The target is a cysteine-rich CPCC domain-containing protein from Paenibacillus, possibly a single domain of it.

Target sequence: MKHYCPVCGFPDLDEKPYIKNSEAGSFDICPCCAFHFGYNPKHTIPEYRFSWIKNGAEWLSEEDKPNDWRLEMQLKNLGITLE

Its site centres on a helical stretch, including Pro46, Glu47, Arg49, Phe50 and Ile53, and on the terminal loop from Gly79 to Glu83.

The binder begins as this 94-residue miniprotein: MKKYELVSAAPGGEPEGFGFADIYGDRIFVGPSLYEIPKDTSDEEIKKIAKEIAEEKIKKHLPEYEIKSVNAIKEYETEKHIAISILVTVVKKN

Here is the predicted structure of the unmutated complex.
Amino acid sequence: MKHYCPVCGFPDLDEKPYIKNSEAGSFDICPCCAFHFGYNPKHTIPEYRFSWIKNGAEWLSEEDKPNDWRLEMQLKNLGITLE
Amino acid sequence: MKKYELVSAAPGGEPEGFGFADIYGDRIFVGPSLYEIPKDTSDEEIKKIAKEIAEEKIKKHLPEYEIKSVNAIKEYETEKHIAISILVTVVKKN
């Protein structure tokens, strides 16, 4: 079962980032935005997302980046519309 | 309007709880500020609150820009509140 990254909207996390109603994270790192669940505090997600976008929305793992990737489409996974 | 409280400011950004970046040419994100609002606030009212906050912030700090989109993002919940962030895209007026 795949999970969304709550930071950047990456759709294919192998582990659920957080246990429900908990600060306990998976300790996985999103291959797109590099957020480290459980290490980076959950309340910093909005600021991390903004900084990631501001710095060009670069992928941690370029090998995992789809060829036709668009930031706008991935952010729609979080309900964010750039139009 | 229900009361809400700012709980976070954009890192390295504007002093009044938001920041901006120039991305994709004519777009600038203005966000995020993290606000706690009552848990029973409807989605419709959340959108209205986010729009009002965005309009106030853009008018005050970026008057040469017009709002292109306003996004209210539900980040987490506490026992009494929902924490939302607000992300705004803007374009420069001609």
């Amino acid at each position: 079962m795949k999970h969304y990254c709550p930071v950047c909207g990456f759709p294919d996390l192998d582990e659920k980032p957080y246990i429900k109603n908990s600060e306990a994270g998976s300790f996985d790192i999103c291959p797109c935005c590099a957020f480290h669940f459980g290490y980076n505090p959950k309340h910093t997600i909005p600021e991390y997302r903004f900084s990631w976008i501001k710095n060009g929305a670069e992928w941690l793992s370029e090998e995992d980046k789809p060829n036709d990737w668009r930031l706008e489409m991935q952010l729609k996974n979080l309900g964010i519309t750039l139009e | 309007m229900k009361k809400y409280e700012l709980v976070s400011a954009a890192p390295g950004g504007e002093p009044e709880g938001f920041g901006f970046a120039d991305i994709y040419g004519d777009r600038i994100f203005v966000g995020p500020s993290l606000y706690e609002i009552p848990k029973d606030t409807s989605d419709e009212e959340i959108k209205k609150i986010a729009k009002e906050i965005a309009e106030e912030k853009i008018k005050k700090h970026l008057p040469e820009y017009e709002i292109k989109s306003v996004n209210a993002i539900k980040e987490y919940e506490t026992e009494k509140h929902i924490a939302i962030s607000i992300l705004v895209t803007v374009v420069k007026k001609n």

It meets the target mainly through its beta strands. Structures and outcomes here are computed, not measured: every effect rests on how a structure prediction model scores the interface. All mutations are in the binder, and each design is built from and compared with the best so far, called the working design.

## Design 1: position 27

Binder Arg27, on strand 3, only grazes target Leu82. What does mutating arginine 27 to threonine do?

The mutation is predicted to be neutral and is not kept. Thr27 makes no lasting contact, so neither side chain seems to contribute much at this stage.

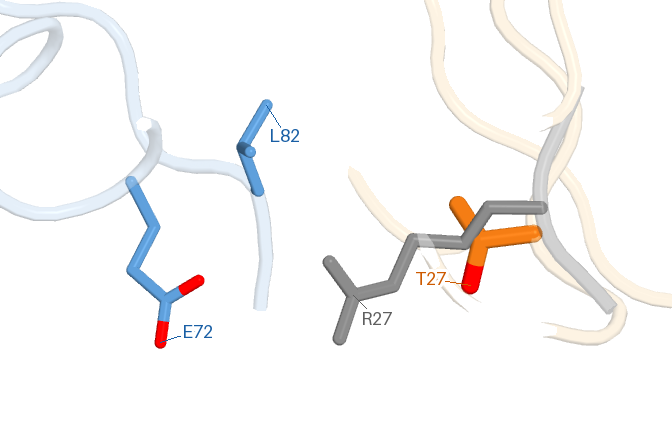
Arginine 27 to threonine, with the old side chain gray, the new one orange, and target Glu72 and Leu82 blue. Only one of the repeated predictions is pictured each time, with dashes for its possible hydrogen bonds; the description keeps to bonds found in a majority of the models.

## Design 2: position 73

On strand 5, Ile73 rests against target Arg49 and Ile80. How does isoleucine 73 to phenylalanine fare?

Predicted affinity decreases sharply, and isoleucine stays. The model cannot place the binder reliably, perhaps because a rigid ring is too bulky for this space.

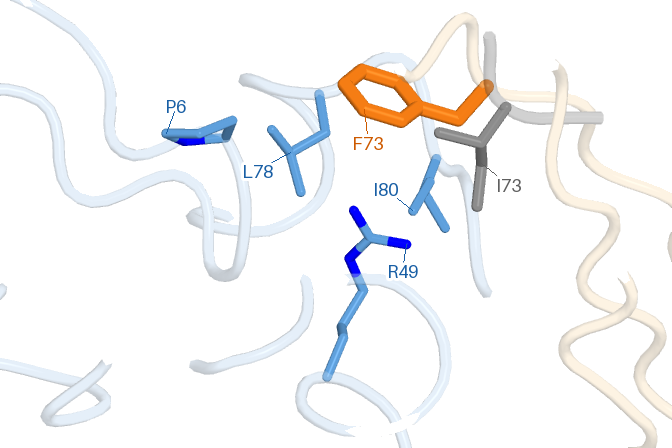
Isoleucine 73 to phenylalanine, with target Pro6, Arg49, Leu78 and Ile80.

## Design 3: position 34

Leu34, on strand 4, brushes target His43 and Pro46. What follows from leucine 34 to aspartate?

The design is far less likely to bind, by the model, and is dropped. No dependable complex emerges. A carboxylate may lose water at this edge of the interface without gaining a partner.

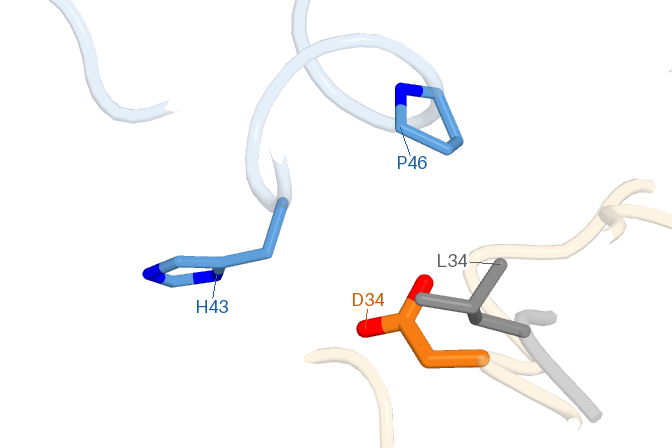
Leucine 34 to aspartate, with target His43 and Pro46.

## Design 4: position 23

Ile23, on strand 2, lies against target Ile53. What is the effect of isoleucine 23 to phenylalanine?

The two designs are about level by the score, so the starting sequence remains. The ring contacts target Gly56 and Leu71 instead, apparently an even trade.

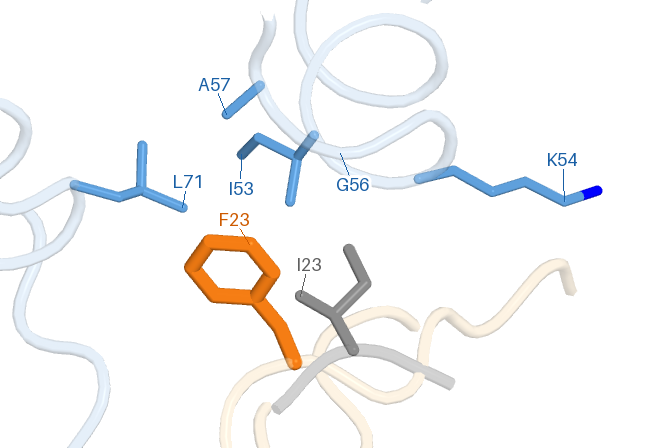
Isoleucine 23 to phenylalanine, with target Ile53, Gly56 and Leu71.

## Design 5: position 29

Phe29, on strand 3, meets the target's hydrophobic Phe50, Ile53 and Leu82. What happens with phenylalanine 29 to leucine?

Predicted affinity increases, and this becomes the working design. Leu29 keeps target Phe50 and Ile53, while binder Ile23 picks up target Leu82 and binder Leu87 reaches target Phe50. Binder Lys68 and Ile73 lose their packing with target Glu83 and Arg49, respectively. The smaller side chain may let the sheet settle more closely around the patch.

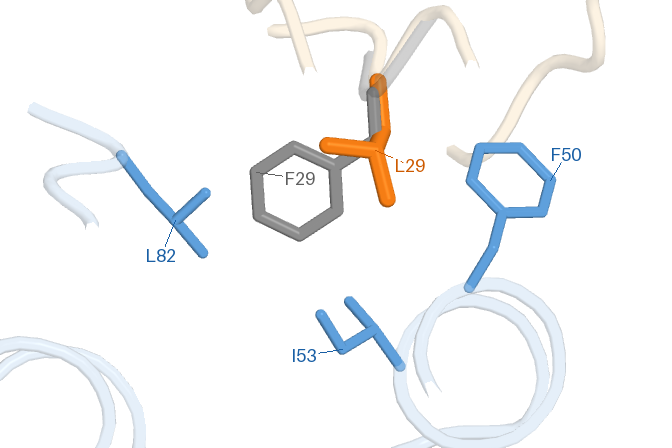
Phenylalanine 29 to leucine, with target Phe50, Ile53 and Leu82.

## Design 6: positions 30, 85 and 87

Val30 skims target Phe50, while Ser85 and Leu87, on strand 6, contact target Pro46 and Phe50, respectively. What comes of valine 30 to glutamate, serine 85 to asparagine and leucine 87 to tyrosine?

The combination underperforms badly in silico and is discarded. It has no reliable placement. Larger, more polar groups may suit this nonpolar surface poorly, though no single mutation can be blamed.

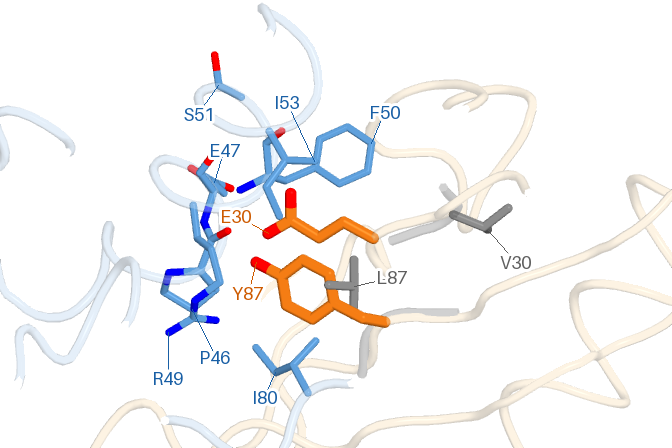
Valine 30 to glutamate and leucine 87 to tyrosine, overlaid on the earlier pose, with target Pro46 and Phe50.

## Design 7: position 8

Ser8, on strand 1, now makes only glancing contact with target Glu47. How does serine 8 to glutamate compare?

It is superior by the score and is carried forward. Glu8 sits close to target Glu47, where like charges should repel, so the contacts do not explain the gain.

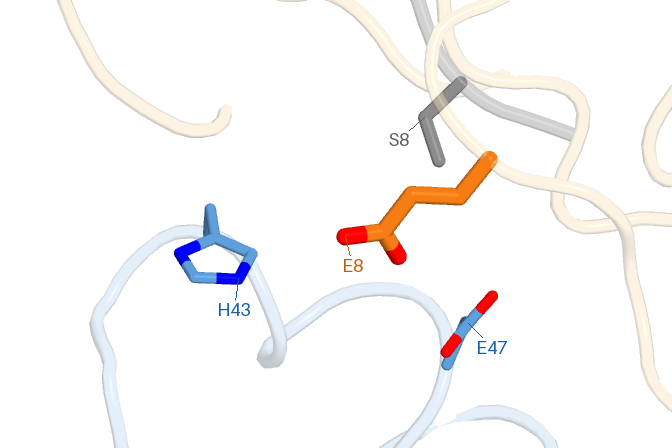
Serine 8 to glutamate, with target His43 and Glu47.

## Design 8: positions 9, 10 and 71

Loop residues Ala9 and Ala10 graze target Glu47. Asn71, on strand 5, contacts target Ile80 and Thr81, hydrogen bonding to the latter's backbone. What do alanine 9 to lysine, alanine 10 to glycine and asparagine 71 to tyrosine do?

Together they are predicted to be deleterious, and none is kept. The binder shifts, and neither new loop residue holds a contact. Tyr71 lies against target Leu75, Lys76 and Thr81 without the hydrogen bond, a loss that new packing around target Ile80 may not repay.

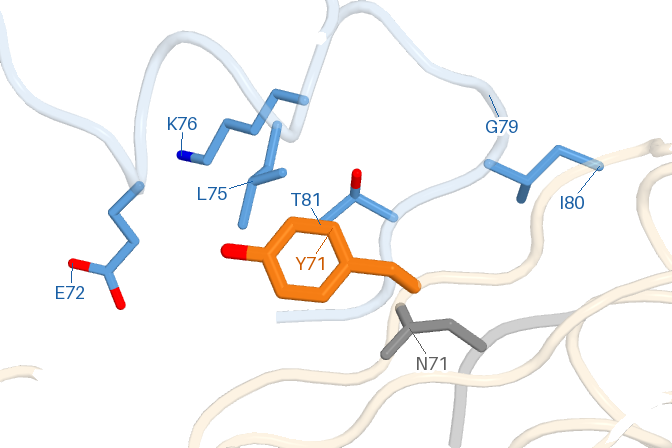
Asparagine 71 to tyrosine, with target Leu75, Lys76, Ile80 and Thr81.

## Design 9: positions 8, 30 and 32

Glu8 lies near target Glu47, Val30 brushes target Phe50, and loop residue Pro32 nestles against target Pro46, Glu47 and Phe50. What of glutamate 8 to proline, valine 30 to alanine and proline 32 to isoleucine?

Predicted affinity decreases steeply, so the working design stands. The model finds no convincing arrangement. Adding proline to a strand and removing it from a loop could each distort the backbone.

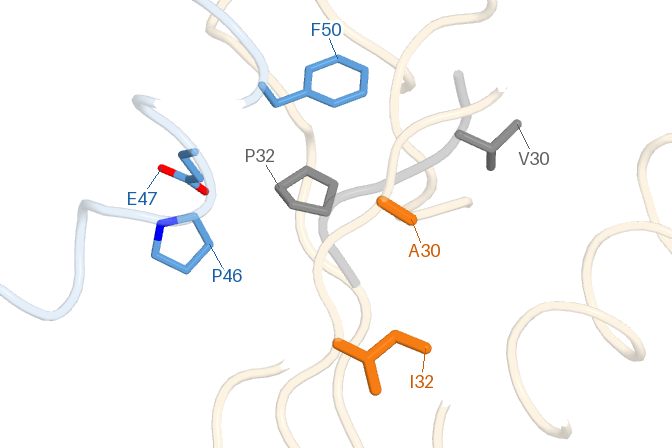
Proline 32 to isoleucine and valine 30 to alanine, overlaid on the earlier pose, with target Pro46, Glu47 and Phe50.

## Design 10: position 77

Glu77, on strand 5, just reaches target Asn21. What does the charge reversal glutamate 77 to lysine bring?

The design is far inferior by the score and is set aside. The binder docks differently, with Lys77 contacting target Lys2, Tyr4 and Pro11 and forming a salt bridge to target Asp12. These new contacts apparently cannot replace the earlier fit.

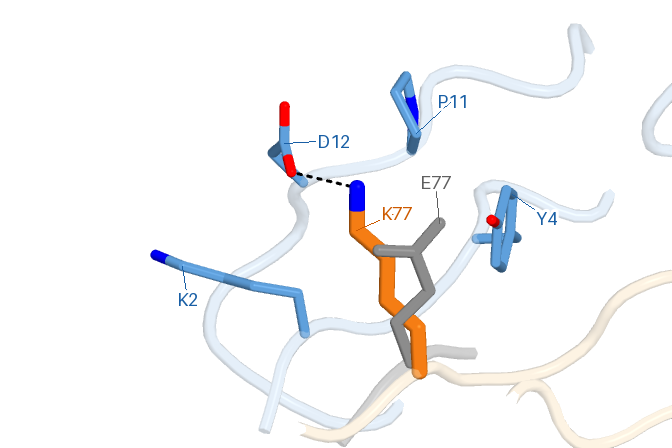
Glutamate 77 to lysine, with the old binder overlaid on the new pose near target Lys2, Tyr4, Pro11 and Asp12.

## Design 11: positions 19, 24 and 68

Gly19, on strand 2, skims target Phe50, and Lys68, on strand 5, skims target Glu83. Loop residue Tyr24 hydrogen bonds to target Glu72 and contacts target Leu82. How do glycine 19 to serine, tyrosine 24 to lysine and lysine 68 to leucine fare?

This design outperforms the working design in silico and replaces it. Ser19 presses against target Phe50, Lys24 has no stable partner, and Leu68 grazes target Leu82 and Glu83. Binder Arg27 gains a salt bridge to target Glu72, and binder Ile73 regains target Arg49, though some packing on the target's terminal loop is lost. The new contacts may outweigh the losses, but no mutation can be credited alone.

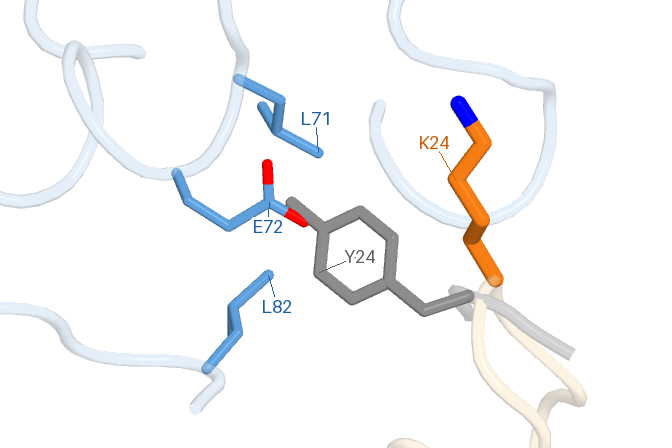
Tyrosine 24 to lysine, with target Leu71, Glu72 and Leu82.

## Design 12: position 32

Pro32 still sits against target Pro46, Glu47 and Phe50. What does proline 32 to valine do?

It is predicted to be strongly deleterious, and proline stays. Val32 holds no steady contact, and the salt bridge to target Glu72 disappears. Proline's ring probably both shapes the loop and fits the helix surface, which could also bear on design 9.

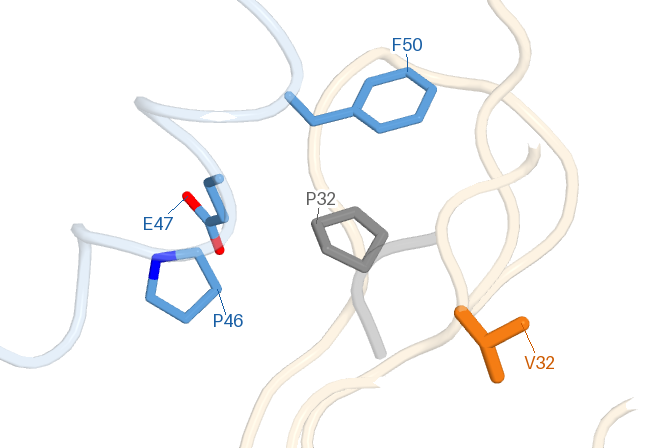
Proline 32 to valine, with target Pro46, Glu47 and Phe50.

## Design 13: position 29

Leu29 contacts target Phe50 and Ile53. How does leucine 29 to isoleucine, a swap of isomers, compare?

The design is less likely to bind, by the model, and is not adopted. Ile29 keeps both partners, but binder Ile73 loses target Arg49. Branching nearer the backbone may alter how the sheet sits.

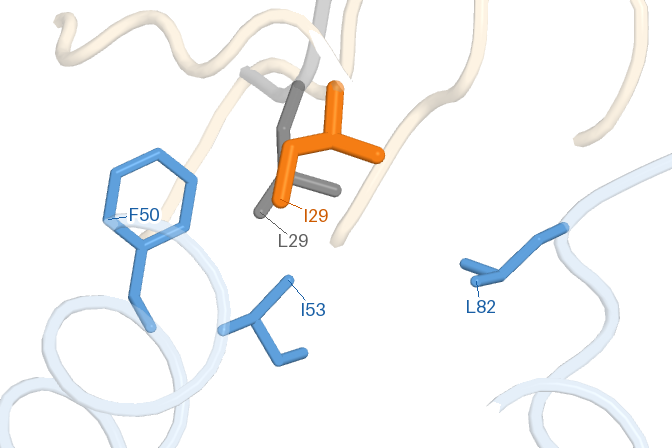
Leucine 29 to isoleucine, with target Phe50, Ile53 and Leu82.

## Design 14: position 29

With Leu29 still against target Phe50 and Ile53, what about leucine 29 to tyrosine?

Predicted affinity decreases greatly, so leucine remains. Tyr29 leaves both partners for target Leu82, binder Ser19 loses target Phe50, and the salt bridge to target Glu72 breaks. A ring already scores below leucine here, and the hydroxyl probably makes it harder still to bury.

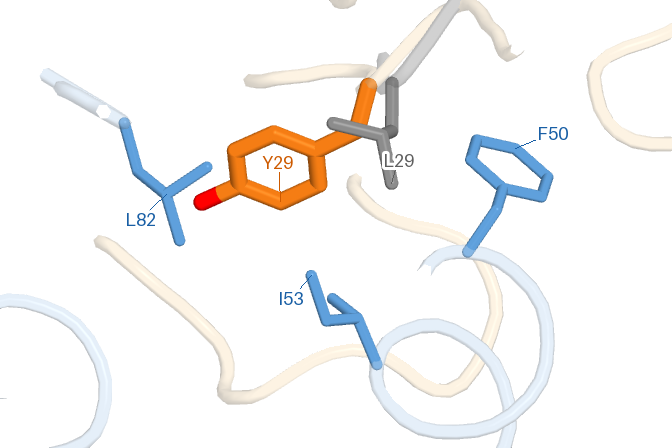
Leucine 29 to tyrosine, with target Phe50, Ile53 and Leu82.

## Design 15: positions 23, 34 and 75

Ile23 lightly touches target Ile53 and Leu82, as Leu34 does target His43 and Pro46. Glu75, on strand 5, contacts target Pro46 and forms a salt bridge with target Arg49. What follows from isoleucine 23 to valine, leucine 34 to lysine and glutamate 75 to aspartate?

The trio underperforms by a wide margin in silico and is dropped. Val23 grazes target Ile53, Asp75 keeps both interactions, and Lys34 adds a salt bridge to target Glu47 and a hydrogen bond to the backbone of target His43. However, the binder shifts and loses contacts with target Glu72, Thr81 and Arg49 elsewhere, which may cost more than it gains.

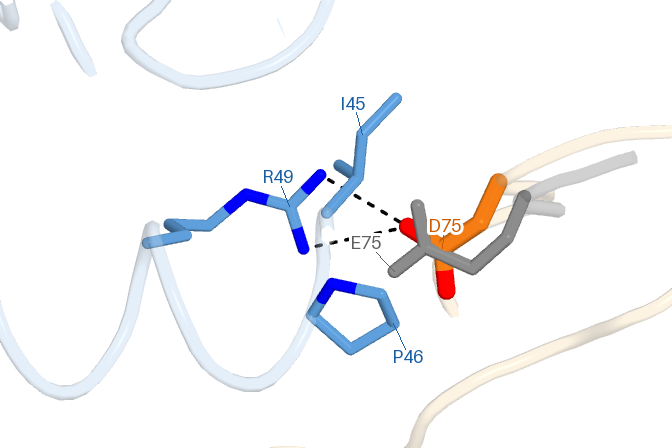
Glutamate 75 to aspartate, with target Ile45, Pro46 and Arg49.

## Design 16: position 76

Tyr76, on strand 5, leans on target Lys42 and His43. What is the effect of tyrosine 76 to arginine?

The mutation is predicted to be beneficial and joins the working design. Arg76 only brushes target His43, while binder Leu34 now sits firmly against target Pro46. Removing the ring may allow that closer fit.

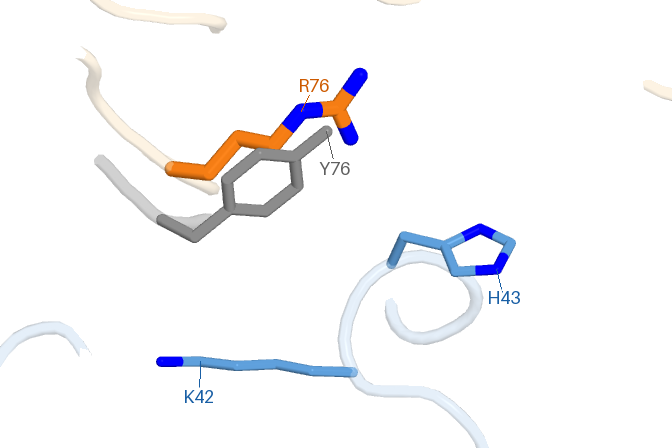
Tyrosine 76 to arginine, with target Lys42 and His43.

## Design 17: positions 29, 68 and 73

Leu29 meets target Phe50 and Ile53, Leu68 skims target Leu82 and Glu83, and Ile73 rests on target Ile80. What comes of leucine 29 to valine, leucine 68 to tyrosine and isoleucine 73 to tryptophan?

By the model, binding is much less likely, and the working design is unchanged. No trustworthy complex forms. Designs 2 and 13 suggest that bulk at 73 and branching near the backbone at 29 may both contribute.

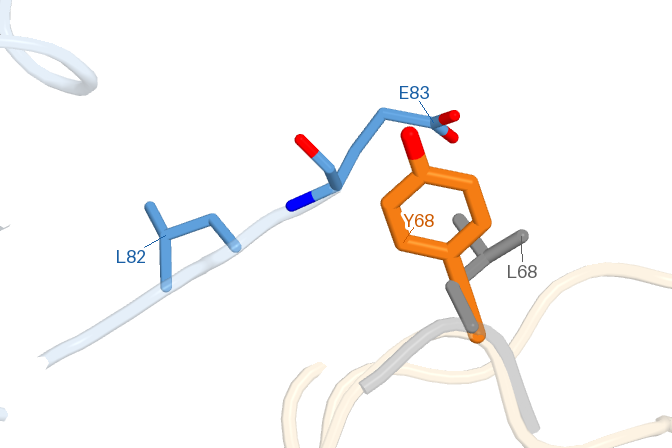
Leucine 68 to tyrosine, overlaid on the earlier pose, with target Leu82 and Glu83.

## Design 18: position 34

Leu34 lies against target Pro46. How does leucine 34 to tyrosine fare?

It is inferior by the score, and leucine is retained. Tyr34 also contacts target Pro46, so the contacts leave the decline unexplained.

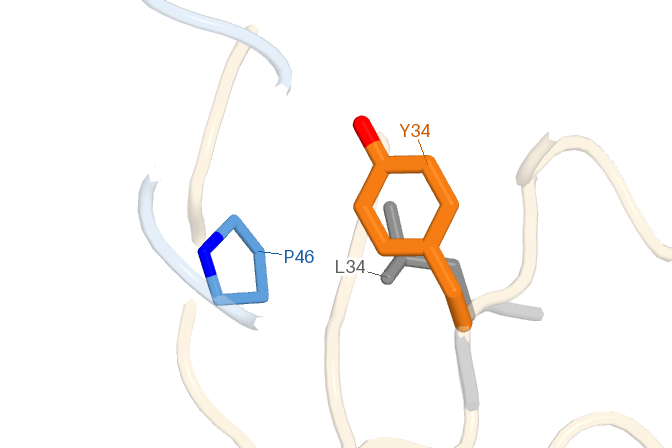
Leucine 34 to tyrosine, with target Pro46.

## What the predictions favor

Design 16 is the best overall, far superior to the start by the score. It carries serine 8 to glutamate, glycine 19 to serine, tyrosine 24 to lysine, phenylalanine 29 to leucine, lysine 68 to leucine and tyrosine 76 to arginine, and its interface is predicted with confidence.

Final sequence: MKKYELVEAAPGGEPEGFSFADIKGDRILVGPSLYEIPKDTSDEEIKKIAKEIAEEKIKKHLPEYEILSVNAIKERETEKHIAISILVTVVKKN

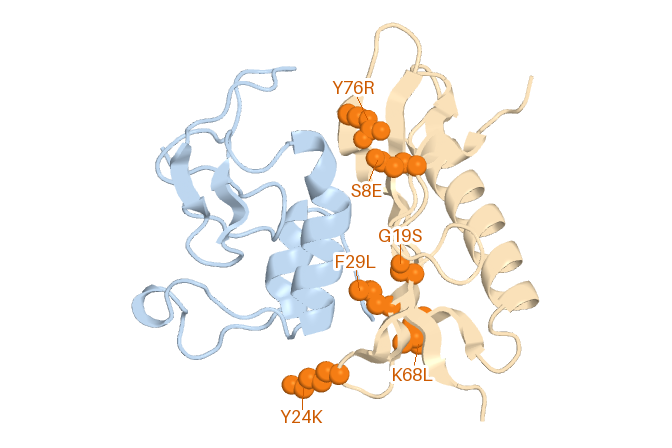
The final complex, with the target pale blue, the binder pale orange and side chains that differ from the start as orange spheres.

The predictions favor compact, mostly nonpolar side chains over the target's helix. Binder Ser19, Ala21, Leu29, Pro32 and Leu87 surround target Phe50, while binder Pro32, Leu34 and Ser85 cover target Pro46. Single mutations support leucine at 29 and 34, proline at 32, and isoleucine at 73, beside target Ile80. Glutamate at 8 and arginine at 76 are also favored, for less clear reasons.

Polar contacts border this core. Binder Glu75 and Arg27 form salt bridges with target Arg49 and Glu72, respectively, and binder Ser69, Asn71 and Thr89 hydrogen bond to the backbone of the target's terminal loop.

The predictions disfavor aromatic rings at binder positions 29, 34 and 73, isoleucine at 29, aspartate at 34, lysine at 77 and the loss of proline at 32.